The starting design was a nanobody set against FlgA, the flagellar basal body P-ring formation protein of Parvularcula. All structures and outcomes here were computed, with the predicted interface as the basis for comparison, and none was measured.

Target sequence: MGASASKIVALGIGIGLSCFSGAGAEVVAVRALPKGTVLSADMVETSKHGEATPLLGQQLRRPIYKGKPINLSDTEEPDLVERQSQVLVQFRRGGLLLTISGRALRSGGLGEQIPVLLDSRRQPLSARVVGHGTVEVGR

Starting nanobody: EVQLVESGGGQVETGGSLRLSCQASGSLYGGFRPAWFRQRPGKEREFVATIKWFDGKTTYGSSVKGRFTISRDNAKSTVYLQMNSLKPEDTAVYYCYARPYFEDSWGQGTQVTVSS

Folding the sequences together gives this model.
């Protein structure tokens, strides 16, 4: 009796090291979540309140099916510019900064080059995402 | 909440080098893309560099490409900016940036001064 209980307890202790992983706790999708989904609390189920916190607000790098675990490695920082959204387009020439409204033709995260369309032009310009709803055209 | 603390700023002569550090408190796991921005005297804040947390892909502003290198140490939750071939026009307050949990997080900034 004691020897059997000790072995079982020792196995429990070993599992404790597994529970110390840096990934989010047992956080699972409550439904199918496509690539690009920005995670919110209603999309996930956890055993403890707060276990999903590191994942909330992150964007999925791949689809996650209902009931499957979601780890931090399945996520990335969300895009700062959404496809078809209005953006501020900044032009920097010497010391001059000009800001004009435009529309993003592709979503993008910080530092990414995306095509943007100014209201007065038919051809897109390539611009770099530099902030929320903000892109910069450089030389 | 993530707090960012820059260090490594200072005064250096033209052609010199400096290495900036940004220490994060809190989680930087998952798709976290930290960045450096700078604000030159009398100018708006501008993008300098960013690095993707997991794959290490880097992107630079055109004015610093080839001279500055962004890197990371995930174990220390730290992002670095190696600045080489410094010019007087690189004089600025340099800010560390990240956007965890739908909230922009900015450091307080570190001054870099490049003398002629």
């Amino acid at each position: 009796m004691g020897a059997s209980a000790s072995k079982i307890v020792a196995l429990g202790i070993g599992i404790g090291l597994s529970c110390f992983s840096g990934a989010g706790a047992e956080v699972v999708a409550v439904r199918a979540l496509p690539k690009g989904t920005v995670l919110s609390a209603d999309m996930v189920e956890t055993s403890k309140h707060g276990e999903a916190t590191p994942l909330l607000g992150q964007q999925l790098r791949r689809p996650i099916y209902k009931g499957k675990p979601i780890n931090l490695s399945d996520t990335e920082e969300p895009d700062l510019v959404e496809r078809q959204s209005q953006v501020l387009v900044q032009f920097r020439r010497g010391g001059l900064l000009l800001t004009i409204s435009g529309r993003a033709l592709r979503s993008g995260g910080l530092g990414e080059q995306i095509p943007v369309l100014l209201d007065s032009r038919r051809q897109p310009l390539s611009a770099r995402v530099v902030g929320h709803g903000t892109v910069e055209v450089g030389r | 909440e993530v707090q960012l603390v820059e260090s490594g700023g200072g005064q250096v002569e033209t052609g010199g080098s400096l290495r900036l550090s940004c220490q994060a408190s809190g989680s930087l796991y998952g798709g976290f893309r930290p960045a450096w921005f700078r604000q030159r005297p009398g100018k708006e804040r501008e993008f300098v560099a960013t690095i993707k947390w997991f794959d290490g892909k880097t992107t630079y502003g055109s004015s610093v490409k080839g001279r500055f290198t962004i890197s990371r140490d995930n174990a220390k939750s730290t992002v670095y900016l190696q600045m080489n071939s410094l010019k007087p026009e690189d004089t600025a307050v340099y800010y560390c940036y990240a956007r965890p949990y739908f909230e922009d997080s900015w450091g307080q900034g570190t001054q870099v001064t490049v003398s002629s």

Residues are numbered sequentially along each chain, without an antibody numbering scheme. The nanobody engaged FlgA with both its CDR loops and its framework. Its F47, T50 and Y97 gathered around the target's L110, while R33 in CDR1 formed salt bridges with the target's E77 and E112. In CDR3, R99 hydrogen-bonded to FlgA's H132, and F102 rested against FlgA's V38 and G57. This design was the first reference, and a design replaced the reference only by outscoring it.

G30M/F32N/R33H came out far behind in the prediction. The model could not place this nanobody with confidence. In the reference, binder residues G30 and F32 had only grazed the target, but R33 had made two salt bridges. A shorter, mostly neutral histidine would replace those poorly, though any of the three CDR1 edits could have contributed.

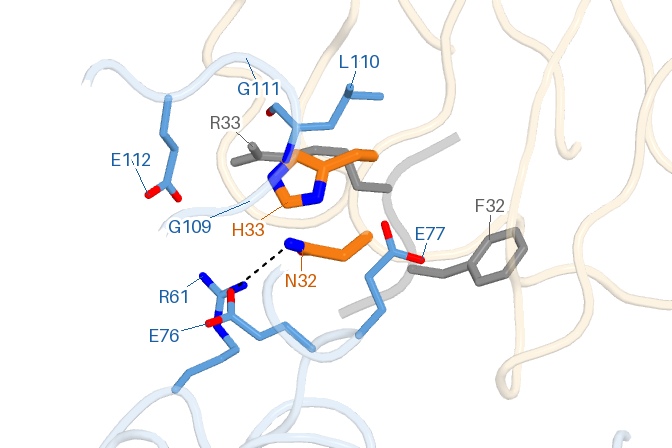
R33H and F32N near the target's E77, L110 and E112, with old side chains in gray, new ones in orange and target residues in blue. The close-ups each come from a single predicted structure, whose polar contacts are dashed; the text follows the consensus of the predictions, so the two can differ.

R33Y was predicted to strengthen binding and became the reference. The tyrosine gave up both salt bridges but kept contact with the target's E77 and L110. It also reached P78 and L80 in the same target loop as E77, and hydrogen-bonded to the P78 backbone. The inference is that this site valued a ring covering nonpolar surface, with a polar tip, above a positive charge.

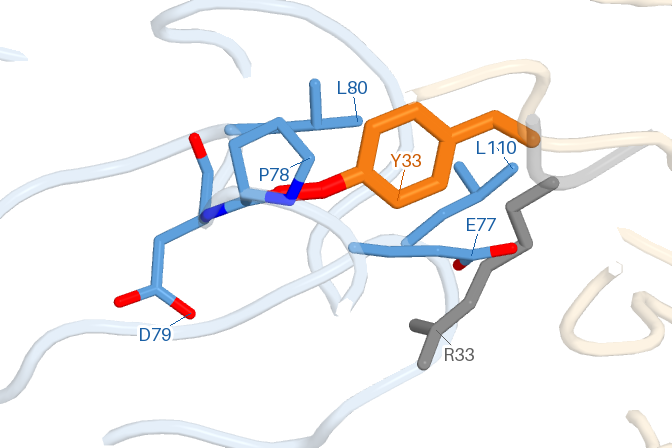
R33Y with the target's E77, P78, L80 and L110, the old binder laid onto the new pose.

With A35L/T59A/F102Y, predicted affinity fell sharply, and no reliable pose emerged. The binder's A35 had sat at the edge of the target's L110, T59 against its G111 and F102 against its V38. Leucine may have crowded a tight space, but the three edits could not be separated.

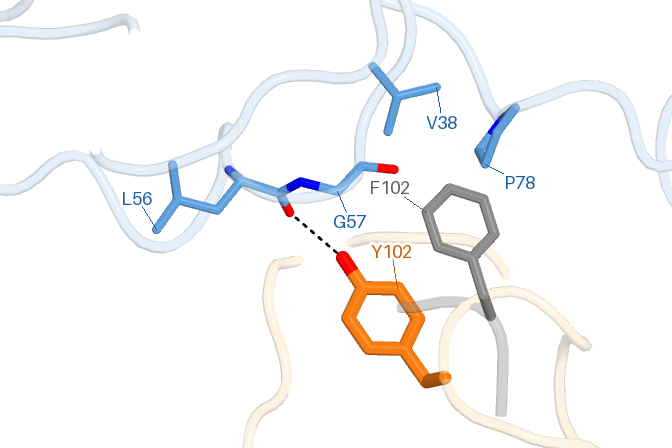
F102Y near the target's V38, L56, G57 and P78.

F32N/R99Y/F102R scored level with the reference and was not kept. In CDR3, Y99 lost the arginine's hydrogen bond to the target's H132 but lay against P78, L80 and H132, while the binder's D104 picked up a hydrogen bond to that histidine. R102 kept the contact with FlgA's V38 and added P78, and N32 only brushed FlgA's Q58. New contacts did not add up to a net gain.

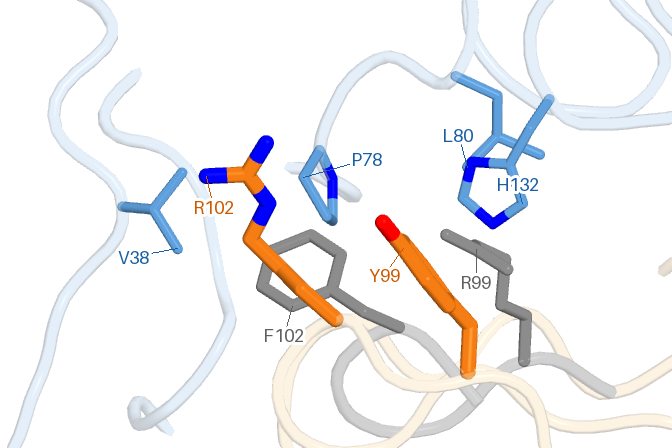
R99Y and F102R with the target's V38, P78, L80 and H132.

Y101L scored below the reference. Tyrosine and leucine alike made only glancing contact with the target's L56, so the local contacts explained little. Elsewhere, the binder's K52 lost its packing against the target's E77, and its S62 gained contact with the target's R139.

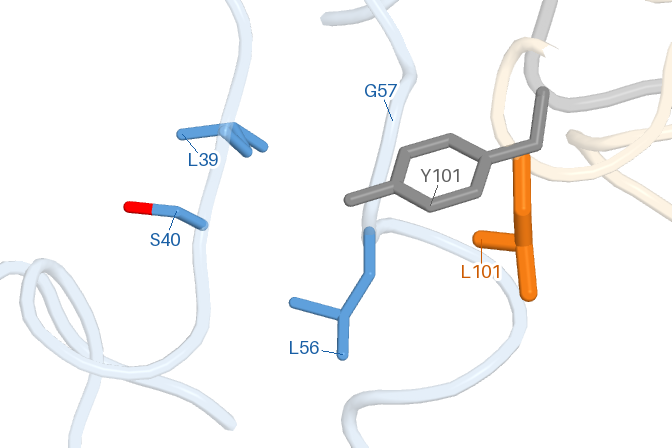
Y101L beside the target's L39, S40, L56 and G57.

The model rated F32N/K57S/T59F much less likely to bind. It found no dependable placement for the nanobody. Of the three original residues, only T59 in CDR2 had held a steady contact, with the target's G111, and the cause of the drop remained unclear.

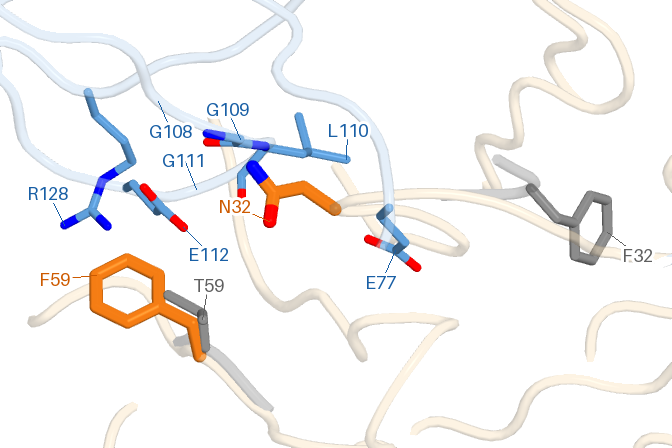
F32N and T59F near the target's E77, L110, G111 and E112, the variant laid onto the earlier design's pose.

P34F was predicted to weaken binding greatly. Neither side chain at this CDR1 position touched the target consistently, yet the neighboring Y33 lost the target's P78, and the binder's F54 lost the target's R61. Proline restricts the backbone, so it may have helped hold Y33 in place.

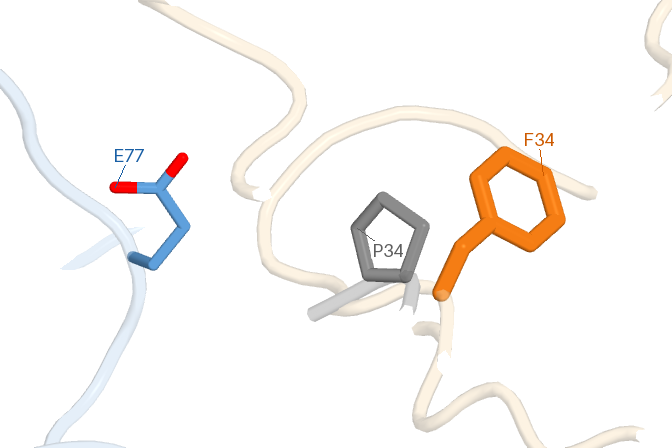
P34F with the target's E77.

Y29S/F54S/T59F came out ahead in the prediction, and all three edits were carried forward. In CDR2, F54 had leaned on the target's R61 and E76. The small, polar S54 kept E76 and hydrogen-bonded to the target's E77 through both backbone and side chain, a good chemical match for an acidic loop. F59 extended the threonine's contact from the target's G111 to E112, while S29 gave up the tyrosine's contact with the target's T53. No edit could take sole credit, and T59F had already appeared in a design that fared poorly.

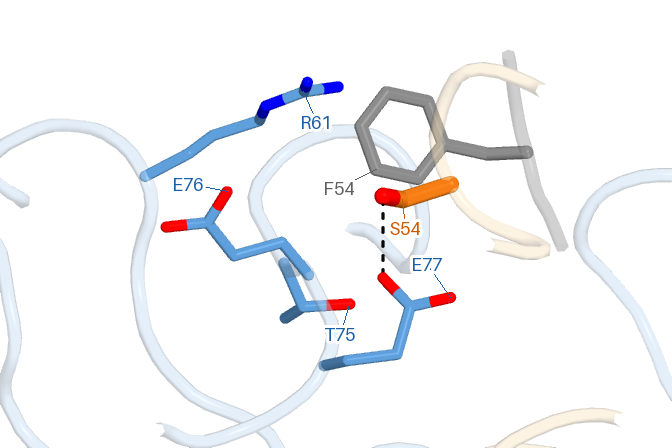
F54S with the target's R61, E76 and E77, the old binder laid onto the new pose.

S29L/G31L/K52Y scored far below this new reference. The binder's K52 had lain along the target's E77 and formed a salt bridge with E112. Y52 lost that bridge, and the nanobody adopted a different pose, with the tyrosine hydrogen-bonded to the target's Q58 and P54 backbone. L29 met the target's R139, and L31 found no stable partner. Losing the charge pair plausibly mattered, although the two leucines could also have disturbed CDR1.

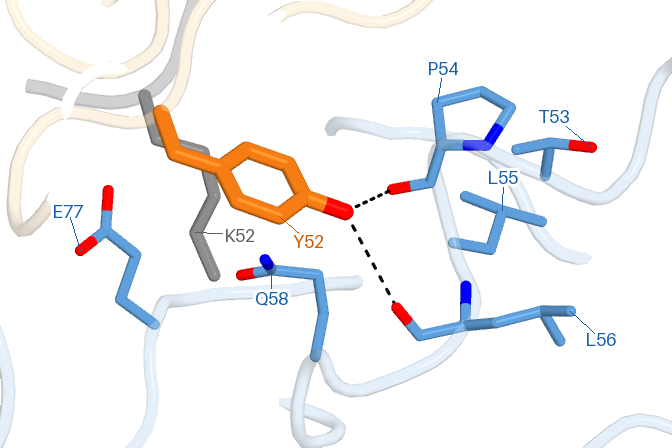
K52Y with the target's P54, Q58 and E77, the old binder laid onto the new pose.

Predicted affinity fell with W53S/K57S/Y101L. The binder's W53 had spanned the target's Q58, L72, E76 and E77, with hydrogen bonds to E77, whereas S53 only skimmed the two glutamates. L101 loosened contact with the target's T53 and L56, and position 57 stayed out of contact. As the pose moved, the binder's K52 and S54 also lost contacts with the acidic loop. Y101L had been unfavorable alone, so the loss could not be assigned to W53S.

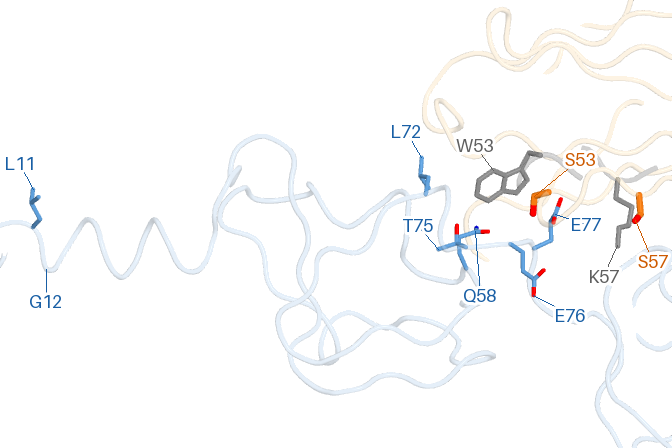
W53S and K57S with the target's Q58, L72, E76 and E77.

W53Y also came out behind in the prediction. Of the tryptophan's partners, tyrosine retained only the target's L72, and the hydrogen bonds to E77 disappeared. The nanobody shifted, gaining a few contacts elsewhere while its S54 lost the target's E76. Keeping an aromatic ring was evidently not enough to preserve the hold on this loop.

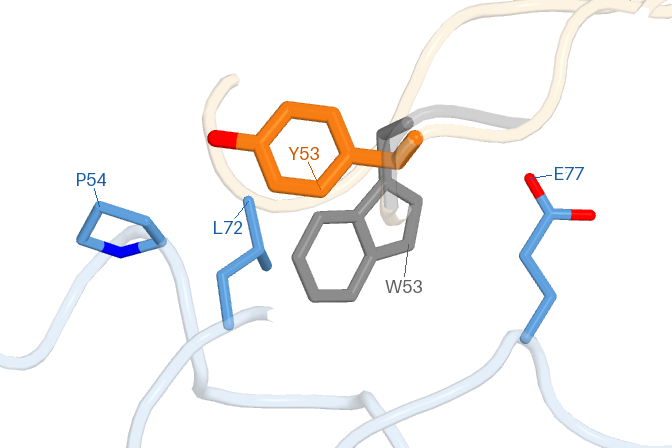
W53Y with the target's P54, L72 and E77, the old binder laid onto the new pose.

D55S/Y101A/F102M left predicted affinity about unchanged, and the reference stood. Binder position 55 had no steady partner before or after. A101 lost most of the tyrosine's contact with the target's T53 and L56, while M102 kept the target's V38 but not G57. The binder's K52 gained a hydrogen bond to the target's L110 backbone. In this combination, at least, the two CDR3 rings were dispensable.

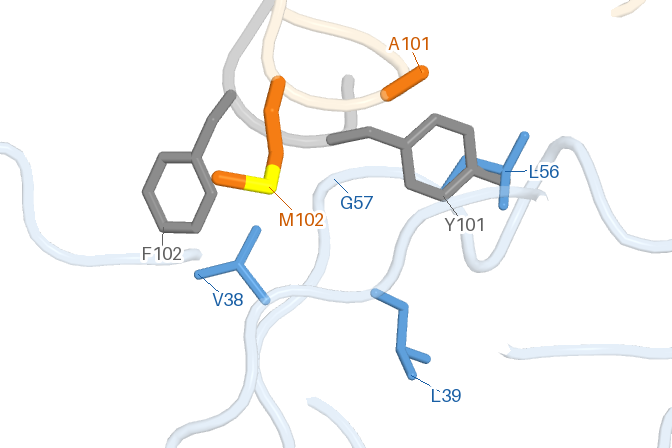
F102M and Y101A with the target's V38, L56 and G57, the old binder laid onto the new pose.

G30Y made no clear difference to the prediction and was set aside. The glycine's backbone hydrogen bond to the target's Q58 gave way to ring contacts with the target's P54 and L72, apparently an even trade.

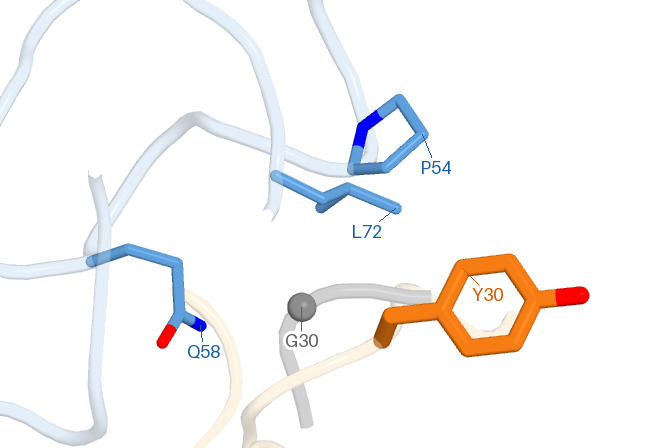
G30Y with the target's P54, Q58 and L72.

For S29D/F32L/K52R, the model predicted much weaker binding and could not settle on a pose. The binder's S29 and F32 had been marginal contacts, while K52 had paired with the target's E112. Arginine preserves the charge but has a bulkier, differently shaped tip. Either that or the CDR1 edits might have been responsible.

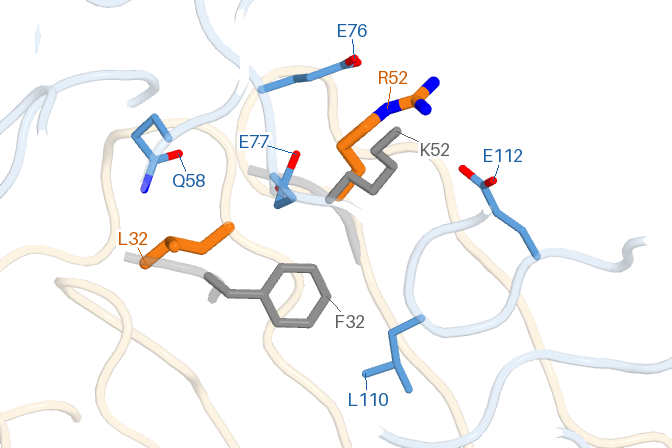
K52R and F32L near the target's Q58, E77 and E112, the variant laid onto the earlier design's pose.

Predicted affinity rose with F32N/W53S/R99Y, which became the reference. Y99 lay against the target's P78, L80 and H132, where arginine had been only faintly in touch with the last two. S53 shed the tryptophan's broad packing but kept its backbone hydrogen bond to the target's E77, and N32 remained peripheral. In the shifted pose, the binder's D104 hydrogen-bonded to the target's H132, and its K43 reached the target's G95. All three edits had appeared in earlier designs that brought no gain, so their value seemed to depend on the surrounding residues.

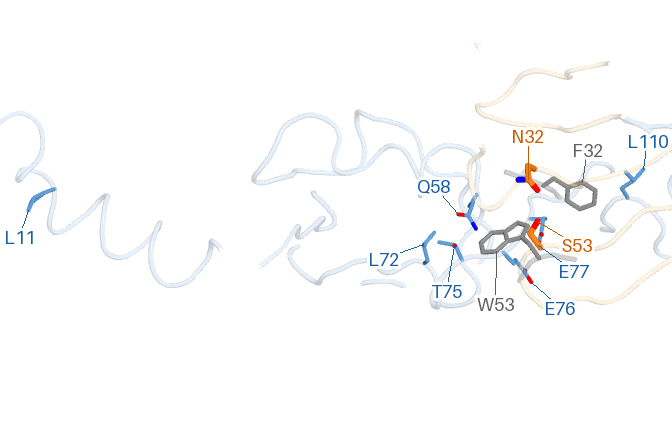
W53S and F32N with the target's Q58, L72, E76 and E77.

Y97F was less likely to bind, by the model. Removing just the hydroxyl cost this CDR3 residue its contact with the target's L110. The pose moved, and the binder's F37 lost L110 too. The hydroxyl may have helped orient the ring, although no hydrogen bond to the target was seen to explain this.

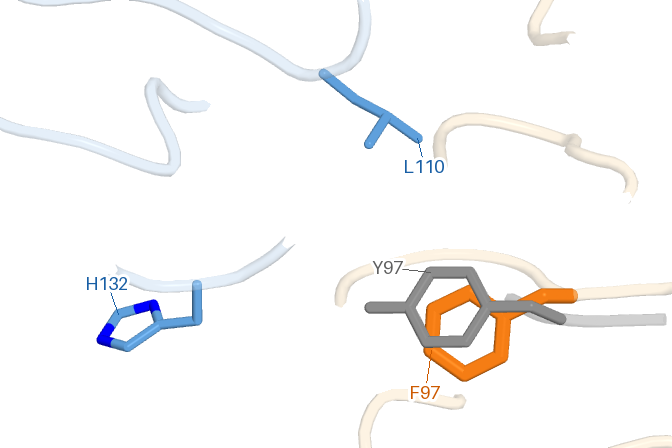
Y97F with the target's L110 and H132.

Y33R/F59T/Y99Q fell well below the reference in the prediction. R33 still hydrogen-bonded to the target's P78 backbone but no longer packed against P78 or L80. Q99 lost those same two partners, making only a hydrogen bond to the target's H132, and T59 lost the target's E112. The pose shifted and other contacts went with it. Polar bonds seemed a poor substitute for the three rings, consistent with the earlier gain from R33Y alone.

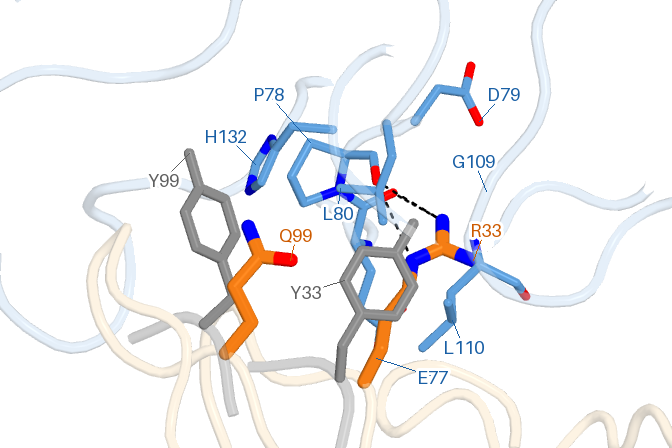
Y33R and Y99Q with the target's E77, P78, L80, L110 and H132.

D104L brought a large fall in predicted affinity. The aspartate had hydrogen-bonded to the target's H132, which a leucine side chain cannot do, and L104 found no lasting contact. As the nanobody moved, its F37 and Y97 lost the target's L110, and its Y99 lost the target's P78. This suggested that one polar contact helped position much of the neighboring packing.

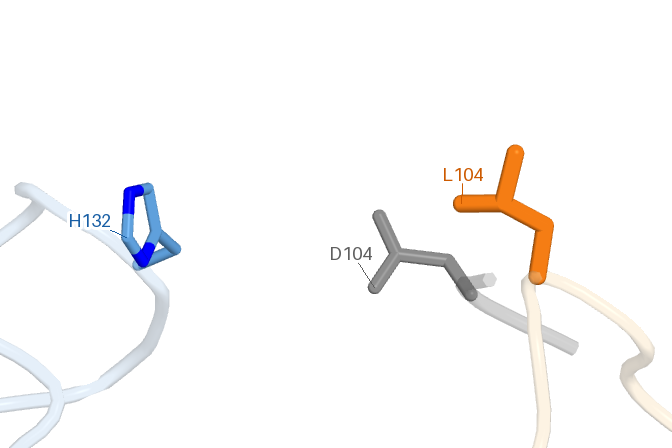
D104L with the target's H132.

The best design overall therefore carried Y29S/F32N/R33Y/W53S/F54S/T59F/R99Y. It scored far above the start, although its predicted interface was only moderately confident.

Final nanobody: EVQLVESGGGQVETGGSLRLSCQASGSLSGGNYPAWFRQRPGKEREFVATIKSSDGKTFYGSSVKGRFTISRDNAKSTVYLQMNSLKPEDTAVYYCYAYPYFEDSWGQGTQVTVSS

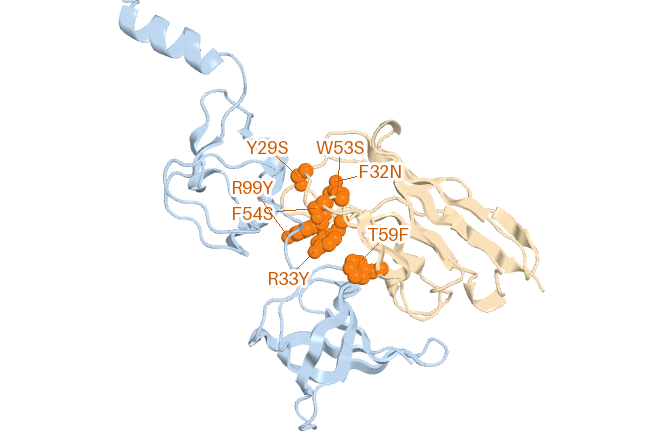
The whole final complex, with the target in pale blue, the binder in pale orange and side chains that differ from the start as orange spheres.

The predictions favored a binder that covered FlgA's nonpolar P78, L80 and L110 with aromatic side chains. Tyrosine at binder position 33 had the most direct support, and Y97 was preferred to phenylalanine. F37, F47 and T50 completed the cluster around the target's L110. Y99, and F59 over the target's G111 and E112, were supported only as parts of combinations.

Around that core, the predictions favored specific polar partners: the binder's D104 for the target's H132, K52 for the target's E112, and serines at 53 and 54, in the right company, for the target's E77. Binder positions 30 and 102 appeared more tolerant. The model argued against replacing P34 with a bulky ring, making position 104 hydrophobic, introducing W53Y or Y101L alone, or exchanging the central aromatic residues for polar ones.